Interviewer: An aspartate sits on a strand of our target, a PilZ domain-containing protein from Myxococcota, placing a negative charge beside a run of hydrophobic side chains. The binder is a nanobody.

The target sequence is: MTDARFHPRLRIHAHADIIGSEVVLARPLDDLSLGGCKFVGPAWEEAGQQVALVLSFPALSASLPLTGMVVRGGDEDMAIRFVHITDEQKGALRKHILDSQEAAGA

The starting nanobody is: QVQLVESGGGMVQPGGSLRLSCAASGFTFSSAVMMWVRRAPGKGPEWVSTITDDGSITNYADSVKGRFTISRDNAKNTLYLQMNSLKPEDTALYYCAAKINVERPYHWGQGTQVTVSS

Modelled complex:
Amino acid sequence: MTDARFHPRLRIHAHADIIGSEVVLARPLDDLSLGGCKFVGPAWEEAGQQVALVLSFPALSASLPLTGMVVRGGDEDMAIRFVHITDEQKGALRKHILDSQEAAGA
Amino acid sequence: QVQLVESGGGMVQPGGSLRLSCAASGFTFSSAVMMWVRRAPGKGPEWVSTITDDGSITNYADSVKGRFTISRDNAKNTLYLQMNSLKPEDTALYYCAAKINVERPYHWGQGTQVTVSS
């Protein structure tokens, strides 16, 4: 049994600004969790690179700064693990994800 | 129009301290996420620190954690960076940046030069 919410109806409009060896703005997220995020397309940072992220949730007019580490980068995607996350940041991230999912469902 | 003006840079000896300021105008400062980014000669940008609109969350690059402190005074529309225990590798042009709106690019200042050498 497949959860349709994870298939075509998941409409979370979130993007990230990533500051590492380069500054990349408003990159749409492929995947977002409490532990990290992923981007589609060729990586632009190498594994091990520390990055600053500012996640933006346009439906909420909210932004959340985080610190990340590139854990995988190749021709098809780039994955970032959140590091040094505080309880306050984790709580805000959880709330923003949930609120964005609710806004998209409307 | 948005303006960000950095100041407080200069030359210092290793181990010294500087306090950078960024004066903001032309937007609601208290609603913006702010950050410091630096660029050393011949290198790409390096993120230094970020602070939320109300100051409740701060983040630092590992290279500066424990030595640098970001802060803001929303009544004065000013962002600060206190830099202690400075090292030669901290030599860079330091930029203030503002995320004013989730849909728009960052606005950047012109930078203030910090030079750490004996």
């Amino acid at each position: 049994m497949t959860d349709a919410r994870f298939h075509p109806r998941l409409r979370i409009h979130a993007h990230a600004d990533i500051i590492g060896s380069e500054v990349v703005l408003a990159r749409p997220l492929d995947d977002l969790s409490l532990g990290g995020c992923k981007f589609v397309g060729p990586a632009w940072e190498e594994a091990g690179q520390q990055v600053a992220l500012v996640l933006s949730f346009p439906a909420l007019s909210a932004s959340l700064p985080l610190t990340g580490m590139v854990v995988r980068g190749g021709d098809e995607d780039m994955a970032i693990r959140f590091v040094h996350i505080t309880d306050e940041q984790k709580g805000a991230l959880r709330k923003h994800i949930l609120d964005s999912q609710e806004a998209a469902g409307a | 129009q948005v303006q960000l003006v950095e100041s407080g840079g200069g030359m210092v000896q290793p181990g010294g301290s500087l306090r950078l300021s960024c004066a903001a105008s032309g937007f609601t400062f208290s609603s913006a996420v702010m950050m410091w980014v630096r660029r050393a000669p011949g290198k790409g940008p390096e993120w230094v620190s970020t602070i939320t609109d109300d100051g409740s969350i701060t983040n630092y690059a590992d290279s500066v954690k424990g030595r640098f402190t970001i802060s803001r005074d929303n009544a004065k529309n000013t962002l600060y960076l206190q830099m202690n225990s400075l090292k030669p590798e901290d030599t860079a042009l330091y930029y203030c940046a503002a995320k004013i709106n989730v849909e728009r690019p960052y606005h950047w200042g012109q930078g203030t030069q910090v030079t750490v050498s004996s």

How do they meet?

Designer: Every structure and outcome here is computed, and none has been confirmed by experiment. Numbering runs sequentially along each chain, without an antibody scheme. That aspartate, target Asp17, forms a salt bridge with Lys99 and a hydrogen bond with Tyr106, both in the binder's CDR3 loop. CDR2 lies against target Pro65 and Gln89, while Met35 in CDR1 and framework Trp47 cover target Ile19. Each candidate is made from the best design so far, the template, and compared with it.

Interviewer: What comes of changing threonine 52 to serine and aspartate 53 to glutamine in CDR2?

Designer: The pair is favored by the calculation and becomes the template. Ser52 still rests on target Pro65, and Gln53 grazes target Ser63, where aspartate had no steady contact. Binder Val33 also reaches Pro65, though Val102 loses a backbone hydrogen bond to target His15. Neither substitution can take the credit alone.

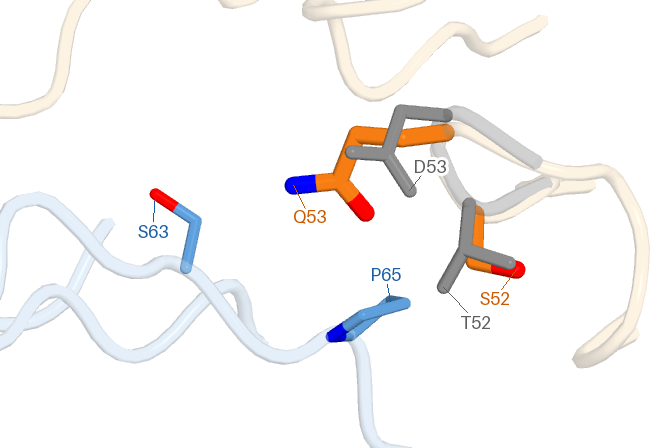
Threonine 52 to serine and aspartate 53 to glutamine, with old side chains gray, new ones orange, and target Ser63 and Pro65 blue. The close-ups each come from a single predicted structure, whose polar contacts are dashed; the discussion ignores those that don't recur across predictions.

Interviewer: And valine 33 to leucine in CDR1, with threonine 50 to arginine in CDR2?

Designer: The calculation strongly disfavors them. Both original residues sit against target Pro65, and the candidate has no reliable placement on the target. Larger side chains may crowd that proline, but either could be responsible.

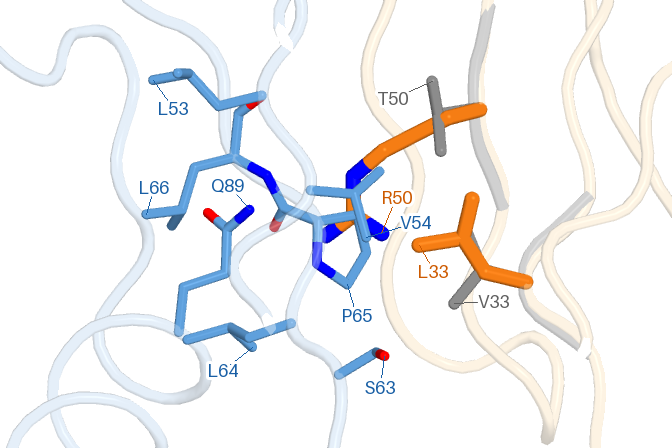
Valine 33 to leucine and threonine 50 to arginine, overlaid on the template's pose near target Val54 and Pro65.

Interviewer: What about isoleucine 57 to lysine, in CDR2?

Designer: It is disfavored, so isoleucine stays. Isoleucine leans on Gln89 in a target helix, whereas lysine only brushes Glu88 and Gln89, and binder Ser52 loses its contact with target Pro65. Despite the nearby glutamate, no salt bridge appears.

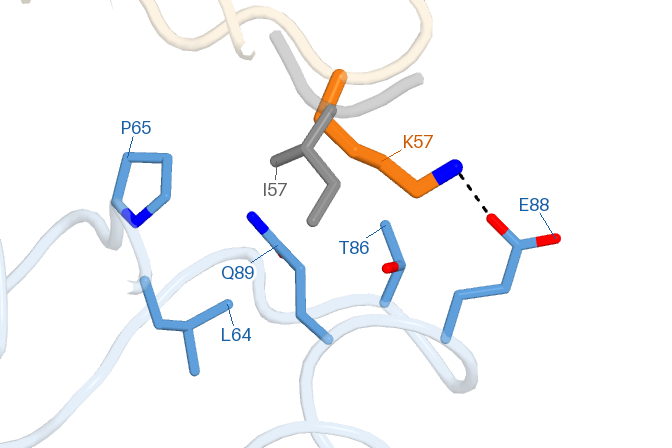
Isoleucine 57 to lysine, beside target Glu88 and Gln89.

Interviewer: Further along that loop, asparagine 59 to valine?

Designer: The calculation sees little difference, and the template stands. Asparagine touches target Leu66 and hydrogen-bonds to Gln89, while valine only skims Pro65, Thr67 and Gln89. Binder Ile57 gains target Glu88 as Val33 loses Pro65, so the changes may offset each other.

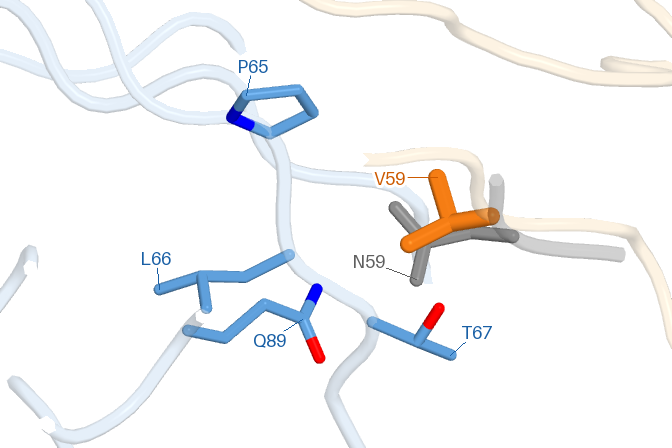
Asparagine 59 to valine, with target Pro65, Leu66, Thr67 and Gln89.

Interviewer: In CDR3, how does proline 105 to serine fare?

Designer: This substitution is favored and carried forward. Proline makes only glancing contact with target Leu25, and serine has no steady partner, so the contacts don't explain the gain. Removing proline's backbone constraint might let the loop settle differently.

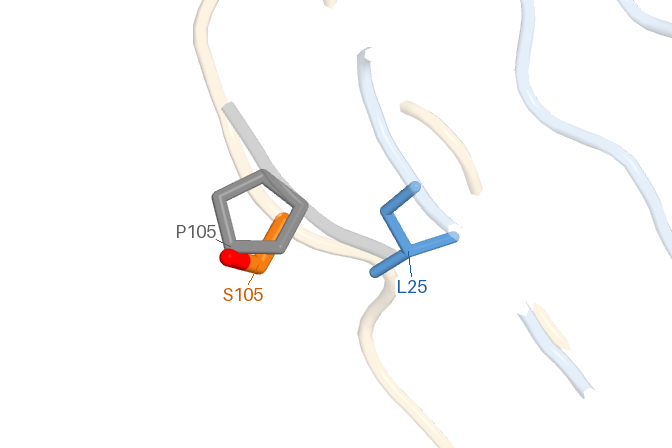
Proline 105 to serine, near target Leu25.

Interviewer: What does asparagine 59 to tryptophan do?

Designer: It is heavily disfavored. Asparagine lies against target Leu66 in this template, and with tryptophan no convincing complex emerges. Since valine is tolerated, the likely trouble is the size of the indole ring.

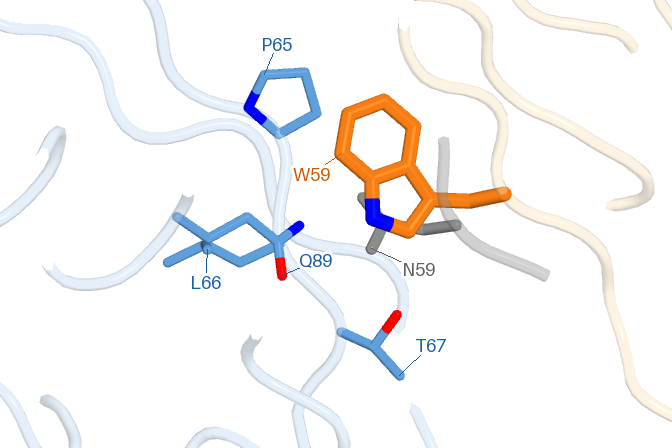
Asparagine 59 to tryptophan, with target Leu66, Thr67 and Gln89.

Interviewer: And tyrosine 106 to serine, in CDR3?

Designer: The calculation disfavors it. Serine keeps the hydrogen bond to target Asp17 but gives up tyrosine's packing against Asp17 and Leu25. New contacts from binder Met35, Pro45 and Trp108 apparently fail to compensate, suggesting that this position needs some bulk as well as a polar group.

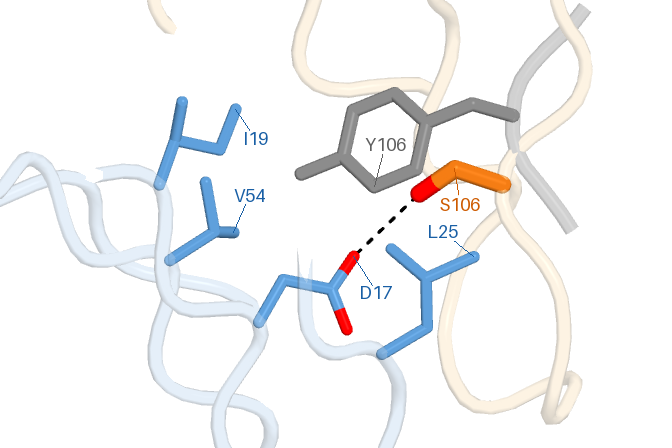
Tyrosine 106 to serine, with target Asp17, Ile19 and Leu25.

Interviewer: How about isoleucine 57 to asparagine?

Designer: That candidate is favored and becomes the template. Asparagine retains the packing against target Gln89 and adds hydrogen bonds to Gln89 and the Pro65 backbone, which a hydrocarbon side chain cannot make. Binder Asn59 also bonds to that backbone. In the framework, Trp47 trades target Ile19 for Gln50 and Val51, and Pro45 leaves target Val23. The added polar contacts plausibly account for the gain.

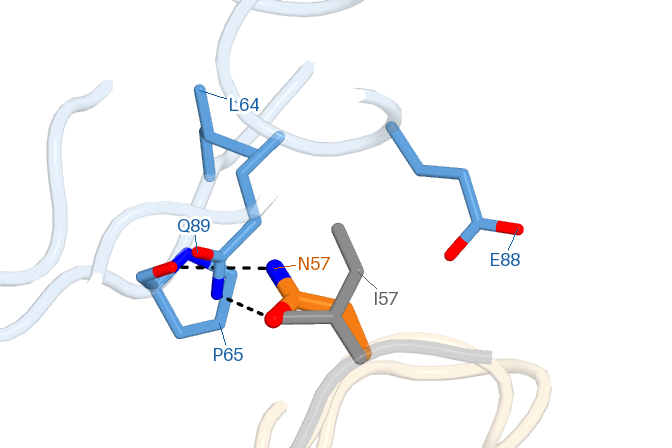
Isoleucine 57 to asparagine, beside target Pro65 and Gln89.

Interviewer: What happens with arginine 104 to leucine, in CDR3?

Designer: The result is essentially level, so arginine remains. Either side chain makes only marginal contact with Leu25 and Ala26 in a target loop, apparently leaving little to gain or lose in this template.

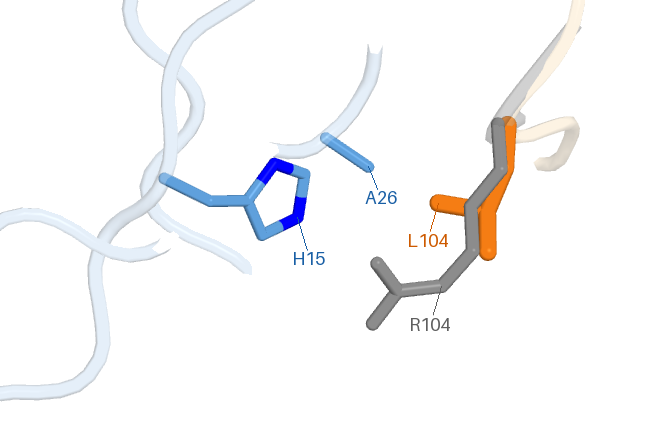
Arginine 104 to leucine, near target His15 and Ala26.

Interviewer: And tyrosine 106 to glutamine?

Designer: The calculation favors it, and Gln106 joins the template. It loses tyrosine's contact with target Ile19 but keeps the Asp17 hydrogen bond and the packing against Asp17 and Leu25, so it seems to have the reach serine lacks. Binder Met35, Pro45 and Trp47 pick up target Val54, Val23 and Ile19, respectively. Meanwhile Trp47 releases target Val51, and binder Asn57 loses its hydrogen bonds to Pro65 and Gln89.

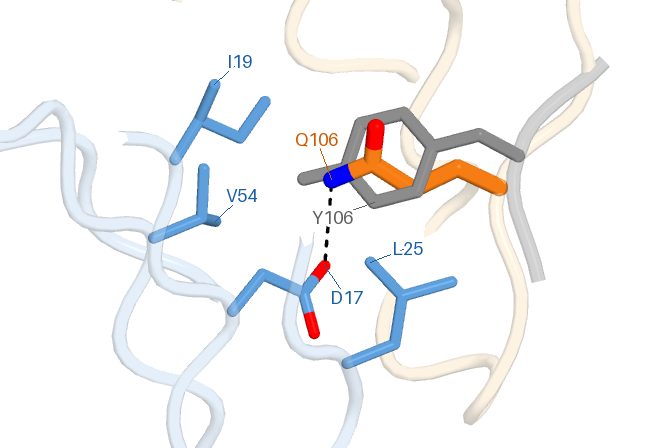
Tyrosine 106 to glutamine, with target Asp17, Ile19, Leu25 and Val54.

Interviewer: What of lysine 99 to glycine?

Designer: It is disfavored by a wide margin. Lysine lies along target Asp17 and pairs with its charge, while the glycine candidate cannot be placed with confidence. Losing the salt bridge is the likeliest cause, though glycine may also loosen CDR3.

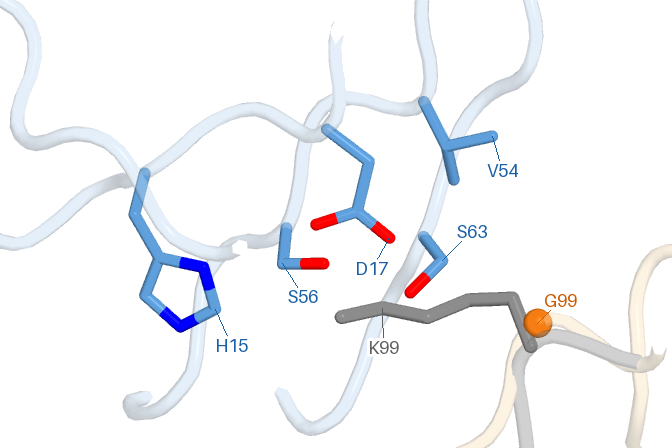
Lysine 99 to glycine, overlaid on the template's pose near target His15 and Asp17.

Interviewer: How does asparagine 57 to histidine compare?

Designer: Histidine is disfavored. In the current template, asparagine hydrogen-bonds to target Thr86 and rests against Gln89. The ring contacts Glu88 and Gln89 but lacks the Thr86 bond, which the extra packing seems unable to replace.

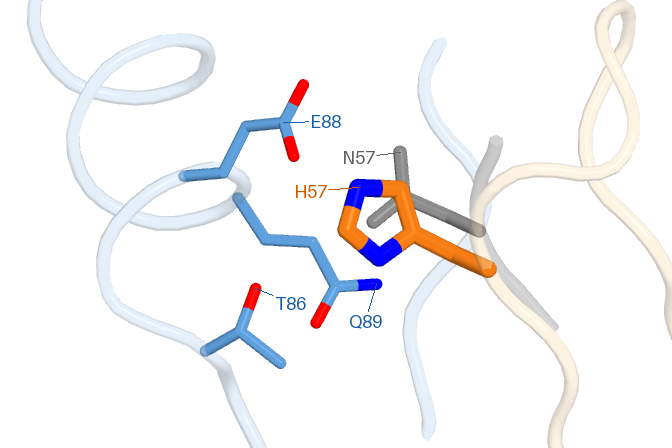
Asparagine 57 to histidine, with target Thr86, Glu88 and Gln89.

Interviewer: What about arginine 104 to tyrosine?

Designer: The calculation sharply disfavors this one. Arginine now sits against target Ala26, and tyrosine finds no lasting contact. A rigid ring may be unable to follow the flexible arginine's path, although one lost contact hardly explains so large a drop.

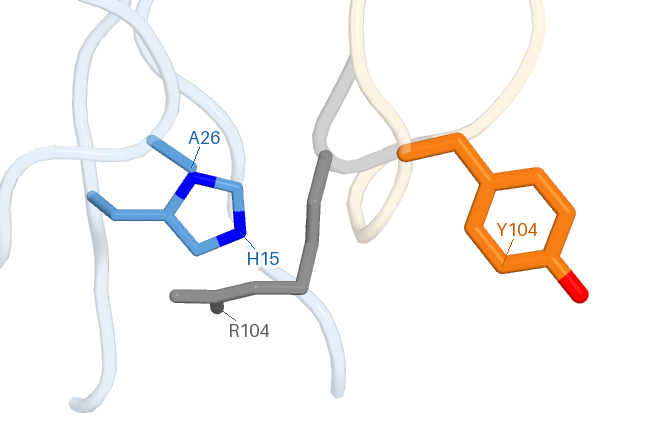
Arginine 104 to tyrosine, near target His15 and Ala26.

Interviewer: And arginine 104 to tryptophan?

Designer: It too is strongly disfavored. Where arginine meets target Ala26, tryptophan leaves the whole arrangement uncertain, so there are no new contacts to interpret. Together with tyrosine, it suggests that large aromatics fit poorly here.

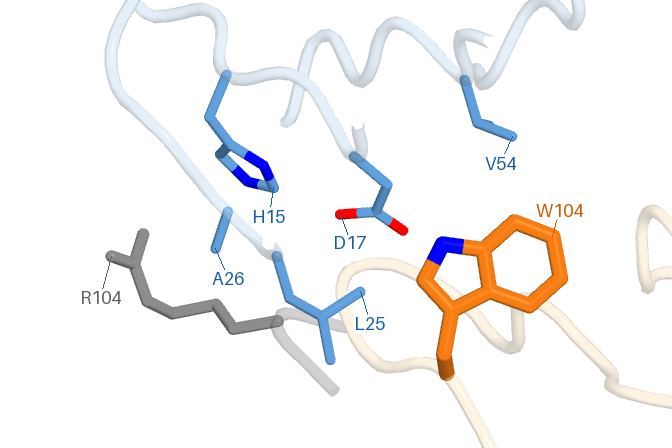
Arginine 104 to tryptophan, overlaid on the template's pose near target His15, Leu25 and Ala26.

Interviewer: What follows from asparagine 57 to glutamine?

Designer: The calculation has no real preference, and asparagine stays. Glutamine preserves both the hydrogen bond to target Thr86 and the contact with Gln89, though the binder's framework Lys65 loses a hydrogen bond to target His84. The amide appears to matter more than its exact reach.

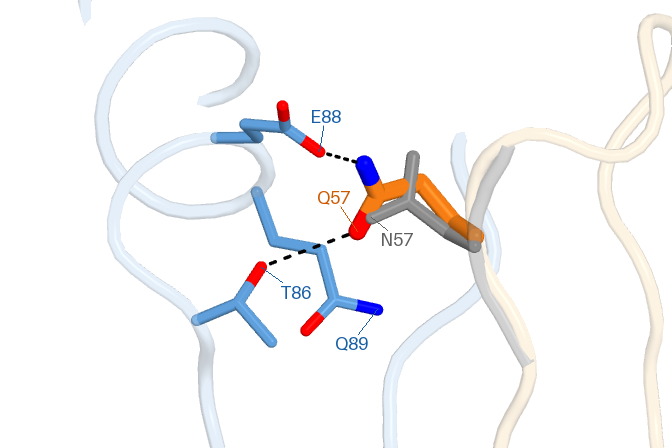
Asparagine 57 to glutamine, with target Thr86, Glu88 and Gln89.

Interviewer: And glutamine 53 to serine?

Designer: That substitution is heavily disfavored. In this template, glutamine hydrogen-bonds to the backbone of Ser63 on a target strand, and serine yields no dependable model of the complex. Its side chain is probably too short to span the gap.

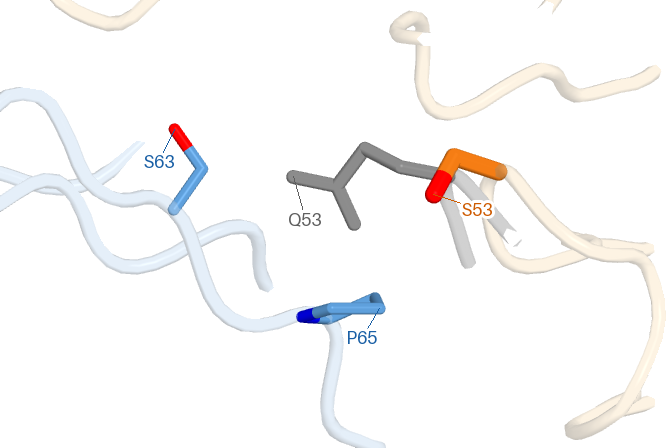
Glutamine 53 to serine, beside target Ser63 and Pro65.

Interviewer: How does arginine 104 to leucine fare on the template carrying Gln106?

Designer: Here it is disfavored. Leucine keeps the contact with target Ala26 and adds His15, so the contacts offer no clear reason. Arginine is more engaged than when this substitution was neutral, which may make it costlier to replace.

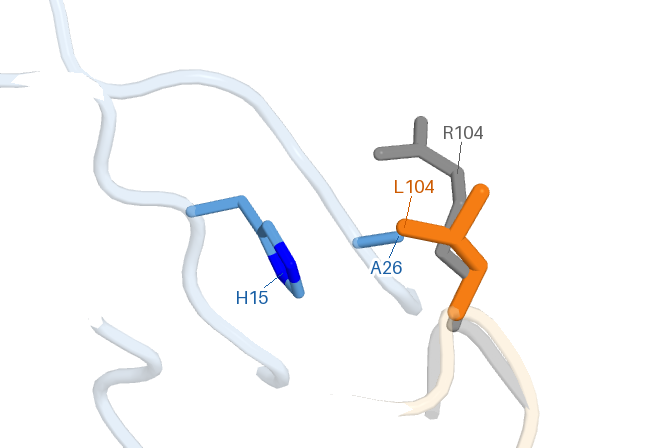
Arginine 104 to leucine, with target His15 and Ala26.

Interviewer: And arginine 104 to glycine?

Designer: The calculation disfavors it greatly, and arginine is retained. The contact with target Ala26 disappears, binder Met35 leaves target Val54, and binder Asn101 loses a backbone hydrogen bond to target Ser63. A more flexible CDR3 could explain why the losses spread.

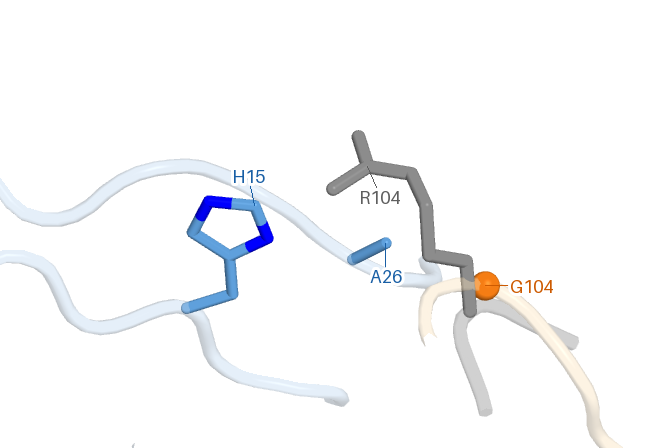
Arginine 104 to glycine, near target His15 and Ala26.

Interviewer: Which design stands highest overall?

Designer: The one carrying Ser52, Gln53, Asn57, Ser105 and Gln106. The calculation strongly favors it over the start, and its interface is predicted with confidence.

Its sequence is: QVQLVESGGGMVQPGGSLRLSCAASGFTFSSAVMMWVRRAPGKGPEWVSTISQDGSNTNYADSVKGRFTISRDNAKNTLYLQMNSLKPEDTALYYCAAKINVERSQHWGQGTQVTVSS

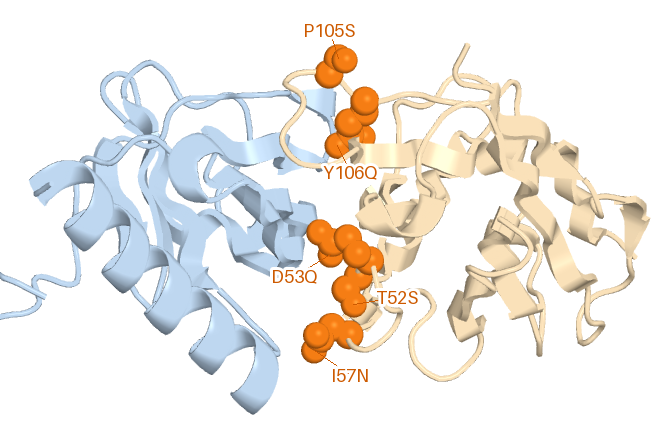
The final complex, with the target pale blue, the binder pale orange, and side chains that differ from the start as orange spheres.

Interviewer: So what does this target want from a binder?

Designer: The predictions favor meeting target Asp17 with a positive charge at binder position 99 and, at 106, a hydrogen-bonding side chain long enough to touch target Leu25. In CDR2 they favor amides: glutamine at 53 for the target's Ser63 backbone, and asparagine or glutamine at 57 for its Thr86 and Gln89. Arginine is preferred at 104, beside target Ala26.

Packing surrounds these polar contacts in the model. Compact binder residues Val33 and Thr50 flank target Pro65. Binder Met35 and Trp47 cover target Ile19, Pro45 and Trp108 meet target Val23, and Val102 sits against target Pro58, though no substitution tests those five positions.

The predictions argue against enlarging 33 and 50 together, large aromatics at 59 or 104, lysine or histidine at 57, serine at 53 or 106, and glycine at 99 or 104.